Binding a nanobody to a Gemmatimonadota peroxiredoxin

A proline at the start of a helix, two residues ahead of a cysteine, is the landmark of the site considered here. The target is a thioredoxin-dependent peroxiredoxin from Gemmatimonadota, a member of a family of enzymes that reduce peroxides.

The target sequence is: MSEGLLQVGTEAPAWSAETSDGTRASLADFRGKQAVMLMFYPMDDTPGCTKQMCTARDEGTQYAAAGVARFGVNPGGVESHRGFADKYSLDFPLLVDDNSAIAAAYGVLREDGYTGRATYLIDRDGRIAYAAAGAHGADEVLEALHGG

The binder is a nanobody (VHH) with this starting sequence: QVQLVESGGGLVQPGGSLRLSCAASGFKFDEYDMNWVRQPPGKGLEWVSDIDENSTYKTYADSVEGRFTIIRDNDKKMVYLQMTSLKTEDTAVYYCARGFFALGDDGILMPLEYEGQGTQVTVSS

Co-folded model of the target and the binder:
Amino acid sequence: MSEGLLQVGTEAPAWSAETSDGTRASLADFRGKQAVMLMFYPMDDTPGCTKQMCTARDEGTQYAAAGVARFGVNPGGVESHRGFADKYSLDFPLLVDDNSAIAAAYGVLREDGYTGRATYLIDRDGRIAYAAAGAHGADEVLEALHGG
Amino acid sequence: QVQLVESGGGLVQPGGSLRLSCAASGFKFDEYDMNWVRQPPGKGLEWVSDIDENSTYKTYADSVEGRFTIIRDNDKKMVYLQMTSLKTEDTAVYYCARGFFALGDDGILMPLEYEGQGTQVTVSS
Repeated sequence: MSEGLLQVGTEAPAWSAETSDGTRASLADFRGKQAVMLMFYPMDDTPGCTKQMCTARDEGTQYAAAGVARFGVNPGGVESHRGFADKYSLDFPLLVDDNSAIAAAYGVLREDGYTGRATYLIDRDGRIAYAAAGAHGADEVLEALHGG
Repeated sequence: QVQLVESGGGLVQPGGSLRLSCAASGFKFDEYDMNWVRQPPGKGLEWVSDIDENSTYKTYADSVEGRFTIIRDNDKKMVYLQMTSLKTEDTAVYYCARGFFALGDDGILMPLEYEGQGTQVTVSS
């Protein structure tokens, strides 16, 4: 378990990044509109990361019904992310985490410099509603929106 | 100091079973995917299996799927490979690896960070 995860109830660190679609997204764009799920992962197109992202894709209807925007987060460049998303038909963007700045701010940067696998949910008020190491499914993550 | 120590290899007849063990120490074990890789005689390394940190996802090379099972125990910092229906083609030195493996069309792209001494598996009639 990563000791560095941010506490539930605290304000989520701001970010702005390019996406796999070639557009730019910022956390501030969702304030007051949607909750945001961040799925941190160590490397595009690896076995565990592929299963993590495909599961999020397959649960897309649940996230949409709950008003949750989904993002993968990894320092890979736009071309790597686009290739990964295209290969597995991911229907959500992957953030280009330049210099691992987002991973560092969210406490998920590993000792070896790679992004650790973790799941965060940020509510519409910009506060962390869920934080856990590893990959987690929609039922567990979405329960956190009603506790808050 | 990161250490990975494999054991459990041996000589077995085709169709037989073995269970390999890997004891890990010196790093935050529950933050990493763990892998088995193998090196057949006279060949390069070949990826066998991956398990994520919470055992939510397990993946296998096509050549072993259905016959091998990867298991981890985060409390004991152990990784296992349960092998059944062994074939002569499974003869190799097996290594436990902490690391990052990419699946390409023809294999694995990986920065293999740490590797123990390995354990020899020989499948011979």

All structures and binding changes come from a prediction model's assessment of each variant, not from measurement. Residues are numbered sequentially along each chain rather than by an antibody scheme. Every swap is in the binder, and each mutant is built from and compared with the reference, the best design so far.

In the starting design, the binder's first complementarity-determining region (CDR1) lies against the target loop bearing Arg110, and CDR3 meets the stretch from target Pro42 to Pro47, the landmark proline. CDR2 covers the adjoining helix and the segment around target Ala135. Binder Asp33 and Glu53 both form salt bridges with target Arg117.

The first mutant, E31L, replaces a CDR1 glutamate whose backbone hydrogen-bonds to target Arg110. Predicted binding is weaker, and the model finds no reliable placement for the nanobody. Leucine has the same backbone, so the loss presumably comes from putting a hydrophobic side chain in charged surroundings.

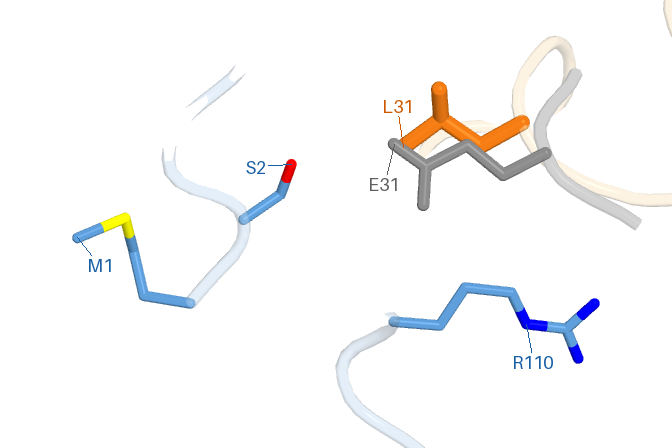
The E31L swap, with the old side chain in gray, the new one in orange and target Met1, Ser2 and Arg110 in blue. Only one of the repeated predictions is pictured each time, with dashes for its possible hydrogen bonds; a bond that most other predictions lack is treated as absent in the text.

F100P alters a CDR3 phenylalanine that rests against target Pro42, Met43, Arg110 and Tyr114. The modelled interaction is essentially unchanged, and the swap is not kept. Proline retains these partners except Arg110, while binder Glu53 loses touch with target Gly134. A compact nonpolar ring apparently serves this patch about as well as a phenyl group.

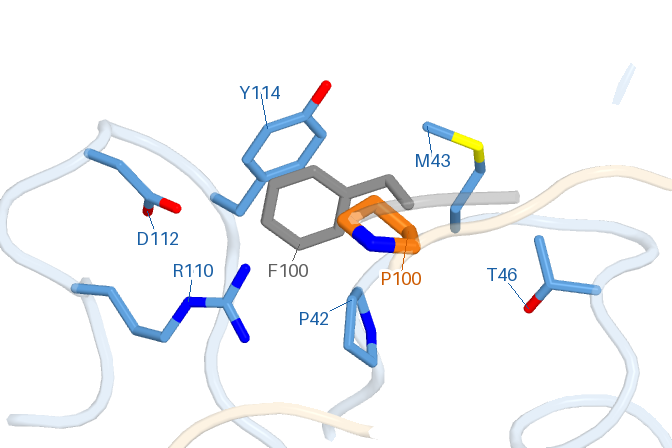
F100P among target Pro42, Met43, Arg110 and Tyr114.

In D52N, a CDR2 aspartate that only grazes target Arg117 becomes its neutral amide. The swap is computed to be strongly unfavorable, and the binding geometry becomes uncertain. Since the shape hardly changes, the charge probably matters, either to complement Arg117 or to organize the binder's own loop.

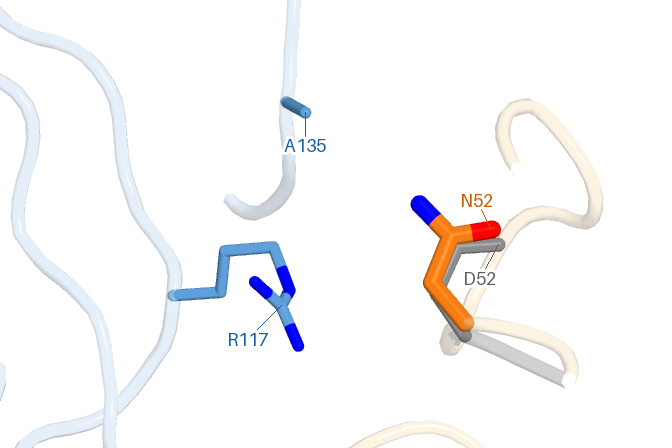
D52N beside target Arg117 and Ala135.

D105V changes a CDR3 aspartate that has no lasting contact with the target. This mutant is predicted to bind more weakly and has no well-defined docking position. Contacts do not explain the result, although a branched valine might disturb the shape of the loop.

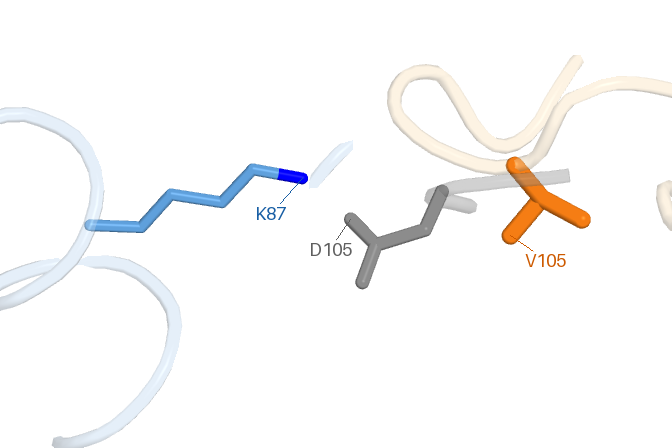
D105V shown with target Lys87.

The double mutant Y57T/T59L changes the surface facing the target helix. Binder Tyr57 lies across target Lys51, Gln52, Thr55 and Ala135, while binder Thr59 meets target Pro47 and Lys51. The modelled interaction gets much weaker, leaving no trustworthy arrangement to inspect. Loss of the broad tyrosine ring is a plausible cause, but the effects of the two swaps cannot be separated.

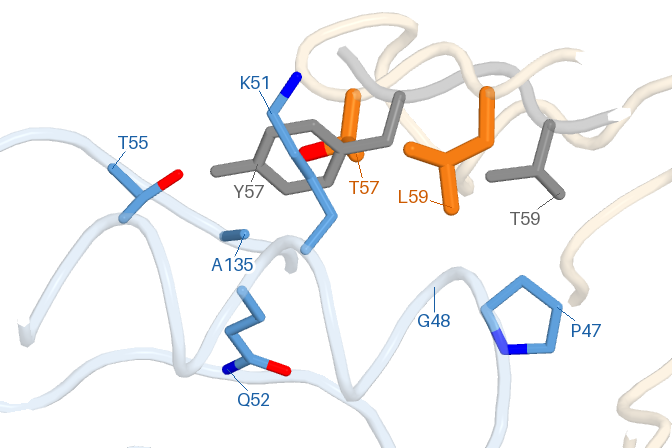
Y57T/T59L with target Pro47, Lys51, Gln52, Thr55 and Ala135.

E113D shortens a glutamate near the end of CDR3 that makes no consistent target contact. The swap is predicted to diminish binding, and the nanobody's position becomes unclear. The charge is conserved and the contacts offer no explanation, so the effect may be indirect.

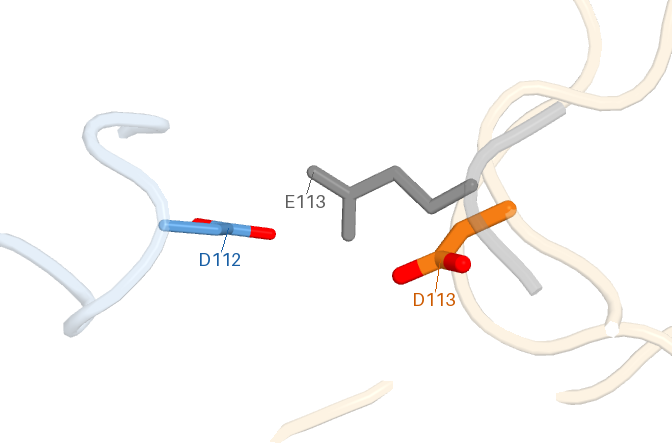
E113D shown with target Asp112.

K28Y puts an aromatic ring in place of a CDR1 lysine that brushes target Glu111. Predicted binding is far weaker, with no dependable model of the complex. The lysine may supply a useful attraction to this acidic edge, since opposite charges need not pack closely to interact.

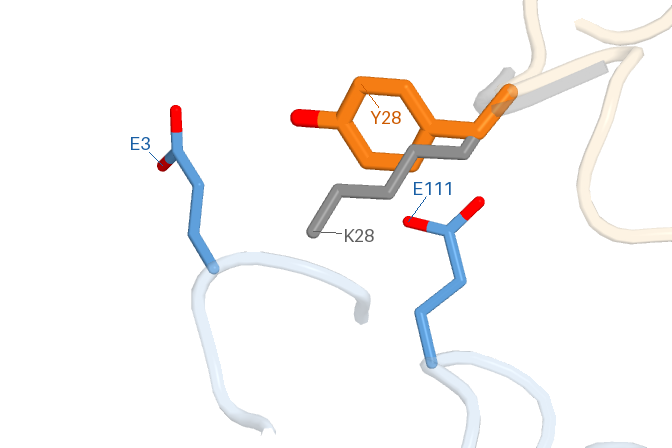
K28Y with target Glu3 and Glu111.

K28N exchanges the same lysine near target Glu111 for a small, neutral, polar residue. The swap is computed to be unfavorable, though less so than tyrosine, and the placement is again uncertain. Both results fit a role for the positive charge, with bulk perhaps adding a further cost. The starting design remains the reference.

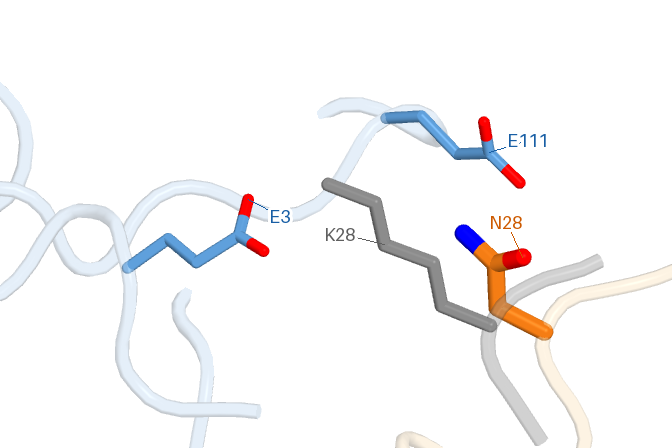
K28N with target Glu3 and Glu111.

N54L/A102L introduces leucines into two loops. In CDR2, Asn54 hydrogen-bonds to the backbone of target Ala133, and in CDR3, Ala102 lightly contacts target Asp45 and Thr46. The mutant is predicted to bind more tightly and becomes the reference. Binder Leu102 now nestles against target Met43 and Thr46, whereas Leu54 only skims target Ala133, Gly134 and His136. The bond to Ala133 is gone, as are a backbone hydrogen bond between binder Leu103 and target Asp45 and the contact of binder Glu53 with target Gly134. New nonpolar packing at position 102 may outweigh these losses, but neither swap is tested alone.

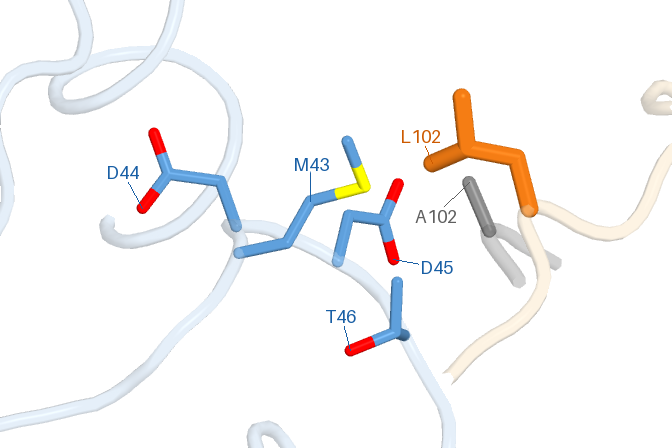
The A102L swap beside target Met43, Asp44, Asp45 and Thr46.

D52Y/L102Y replaces binder Asp52, now in marginal contact with target Arg117 and Ala135, together with the leucine lying on target Met43 and Thr46. The pair is predicted to diminish binding sharply, and no convincing complex emerges. Removing the charge at position 52 could be enough, as D52N suggests, although either tyrosine might also crowd the interface.

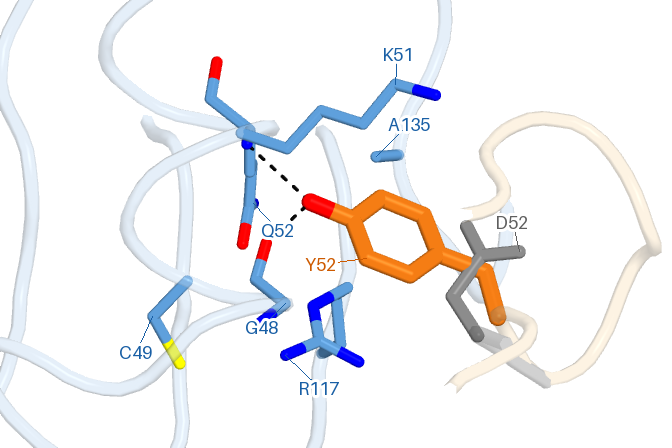
The D52Y swap with target Cys49, Lys51, Gln52, Arg117 and Ala135.

Y32W enlarges a CDR1 aromatic residue that sits against target Arg110 and Asp112 and hydrogen-bonds to the latter. The modelled interaction gets stronger, so Trp32 joins the two leucines in the reference. The tryptophan keeps Arg110 and trades Asp112 for target Tyr114. Its neighbor, binder Glu31, gains a salt bridge to Arg110, although it also approaches the like charge of Asp112. A broad indole ring suits flat arginine and tyrosine side chains, which may more than repay the lost hydrogen bond.

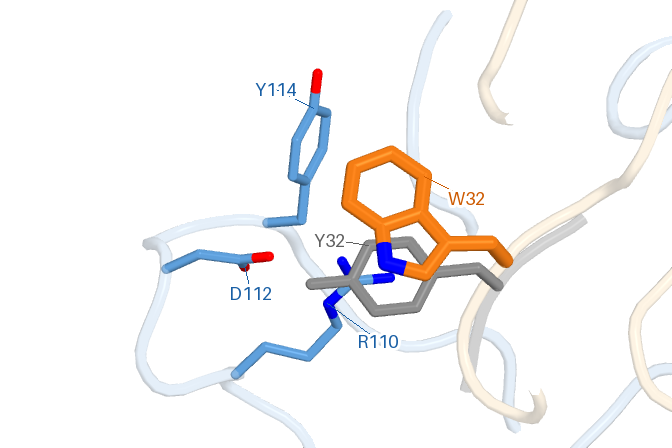
Y32W beside target Arg110, Asp112 and Tyr114.

F100E places a carboxylate where the reference's phenylalanine touches target Pro42, Met43, Thr46 and Tyr114. The mutant is predicted to bind much more weakly and cannot be positioned with confidence. The likely reason is the cost of stripping water from a charge in a largely nonpolar patch, a cost that proline does not incur.

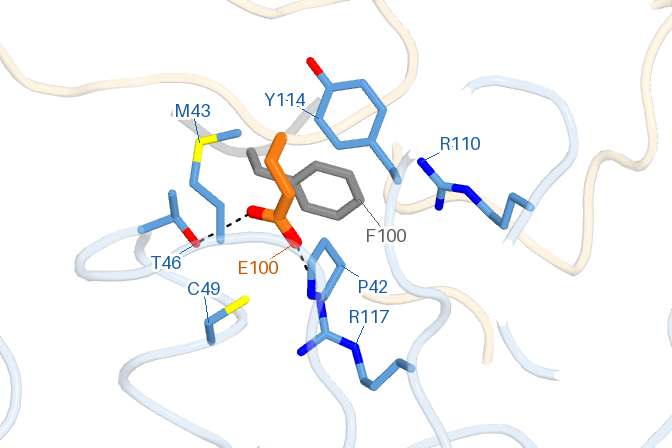
F100E among target Pro42, Met43, Thr46, Arg110 and Tyr114.

F100E/F101V combines that swap with a change to binder Phe101, which just reaches target Asp45, Thr46 and Pro47. Predicted binding is weaker than for the reference, though the drop is smaller than with F100E alone. Binder Glu100 contacts target Pro42, Met43 and Thr46 and forms a salt bridge with Arg110, but it misses Tyr114. Binder Val101 stays at the fringe. CDR1 picks up contacts with target Met1, Glu111 and Asp112, yet binder Glu31 loses both its hydrogen bond and its salt bridge to Arg110. The new glutamate thus seems to take over a partner that the binder already had.

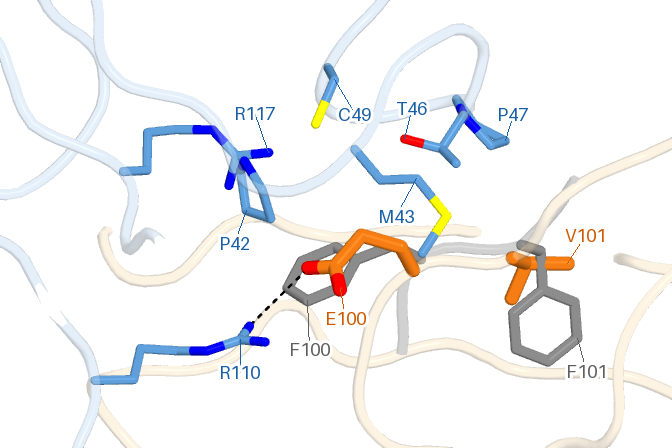
F100E/F101V with target Pro42, Met43, Thr46, Pro47 and Arg110.

L103E replaces the CDR3 leucine that leans on target Pro47. The swap is computed to be highly unfavorable. The glutamate leaves the proline and makes only a glancing contact with target Lys87, and binder Phe100 loses target Met43. A proline ring offers a carboxylate no hydrogen bond, so this position probably needs a hydrocarbon side chain.

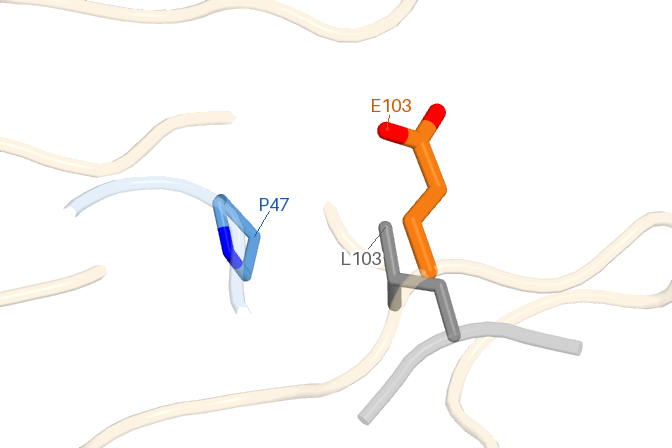
L103E shown with target Pro47.

E31Q neutralizes the glutamate that, in the reference, engages target Arg110 through packing, a backbone hydrogen bond and a salt bridge, while lying close to target Asp112. The modelled interaction gets weaker. Glutamine keeps only the backbone bond, and a salt bridge that the reference makes between binder Lys28 and target Glu111 also disappears. Taken with E31L, this suggests that an acid here is worth more than any repulsion from Asp112 costs.

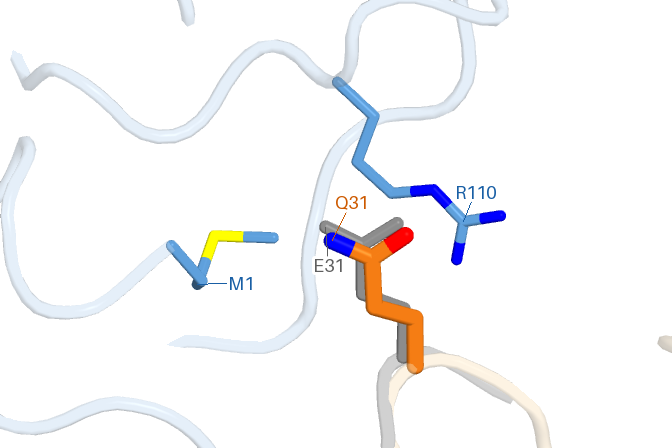
E31Q with target Met1 and Arg110.

F100W puts a larger ring in place of the phenylalanine on target Pro42, Met43, Thr46 and Tyr114. The swap is predicted to boost binding and is carried into the reference. Tryptophan has the same partners, while the salt bridges from binder Lys28 and Glu31 are lost and Glu31 is no longer close to target Asp112. These contacts alone do not explain the gain, but the indole may cover the patch more fully. That would fit a position that tolerates proline and disfavors glutamate.

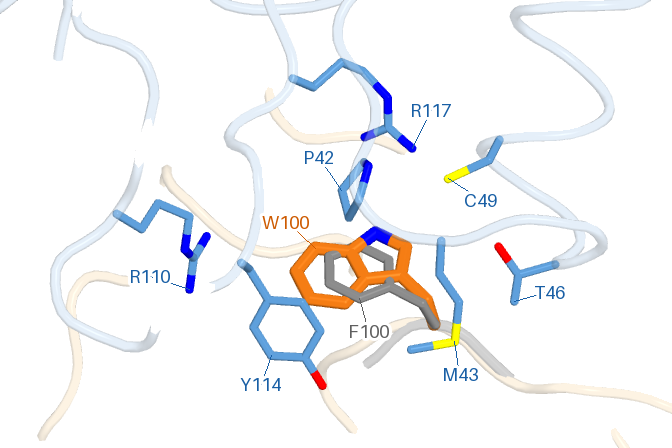
F100W among target Pro42, Met43, Thr46, Arg110 and Tyr114.

F101R gives a positive charge to the adjacent position, where phenylalanine lightly touches target Asp45, Thr46 and Pro47. Predicted binding is much weaker, and the swap is dropped. The arginine finds no stable partner, binder Leu102 loses target Thr46, and binder Leu103 loses target Pro47, although the two CDR1 salt bridges return. Phe101 may therefore help hold CDR3 in a shape that lets its neighbors pack. Valine shows no added cost alongside Glu100, so nonpolar character may matter more here than the ring itself.

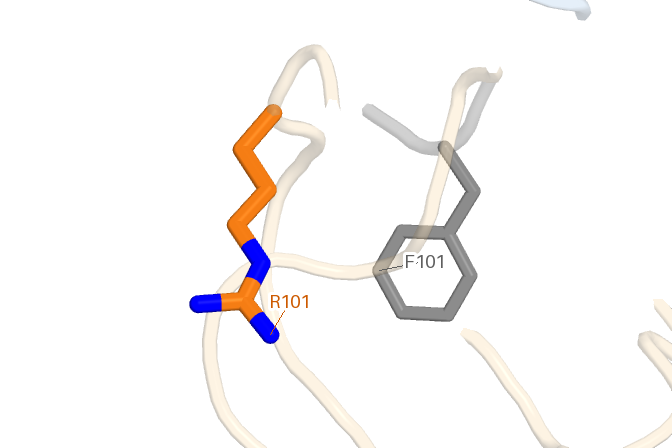
F101R, with the old binder laid onto the new pose and no target residue near enough to be drawn.

The best design of the series is Y32W/N54L/F100W/A102L. It is predicted to bind far more tightly than the starting design, and its interface is modelled with confidence.

Its sequence is: QVQLVESGGGLVQPGGSLRLSCAASGFKFDEWDMNWVRQPPGKGLEWVSDIDELSTYKTYADSVEGRFTIIRDNDKKMVYLQMTSLKTEDTAVYYCARGWFLLGDDGILMPLEYEGQGTQVTVSS

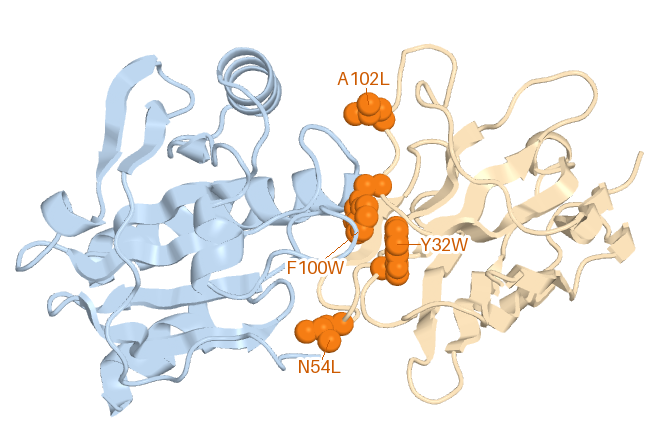
The whole final complex, with the target in pale blue, the binder in pale orange and the side chains that differ from the start as orange spheres.

Against this target, the predictions favor a hydrophobic stretch of CDR3. Binder Trp100 covers target Pro42, Met43, Thr46 and Tyr114, binder Leu102 lies on Met43 and Thr46, and binder Leu103 joins framework Trp47 on target Pro47. A nonpolar residue at binder position 101 appears to support them, and the evidence for Leu102 is shared with Leu54. Broad aromatic residues flank this core, with binder Trp32 on target Arg110 and Tyr114, and binder Tyr57 along the helix. Nearby, binder Thr59 touches target Lys51, and binder Thr56 hydrogen-bonds to the backbone of target Ala135.

Around these contacts, the predictions favor complementary charges on the binder: Asp52 near target Arg117, alongside the unvaried salt bridges from Asp33 and Glu53, then Glu31 near target Arg110 and Lys28 near target Glu111. They disfavor an acid at binder position 100 or 103, arginine at 101, and loss of charge at 28, 31 or 52. They also favor keeping binder Asp105 and Glu113, since a residue with no regular target contact is not necessarily free to change.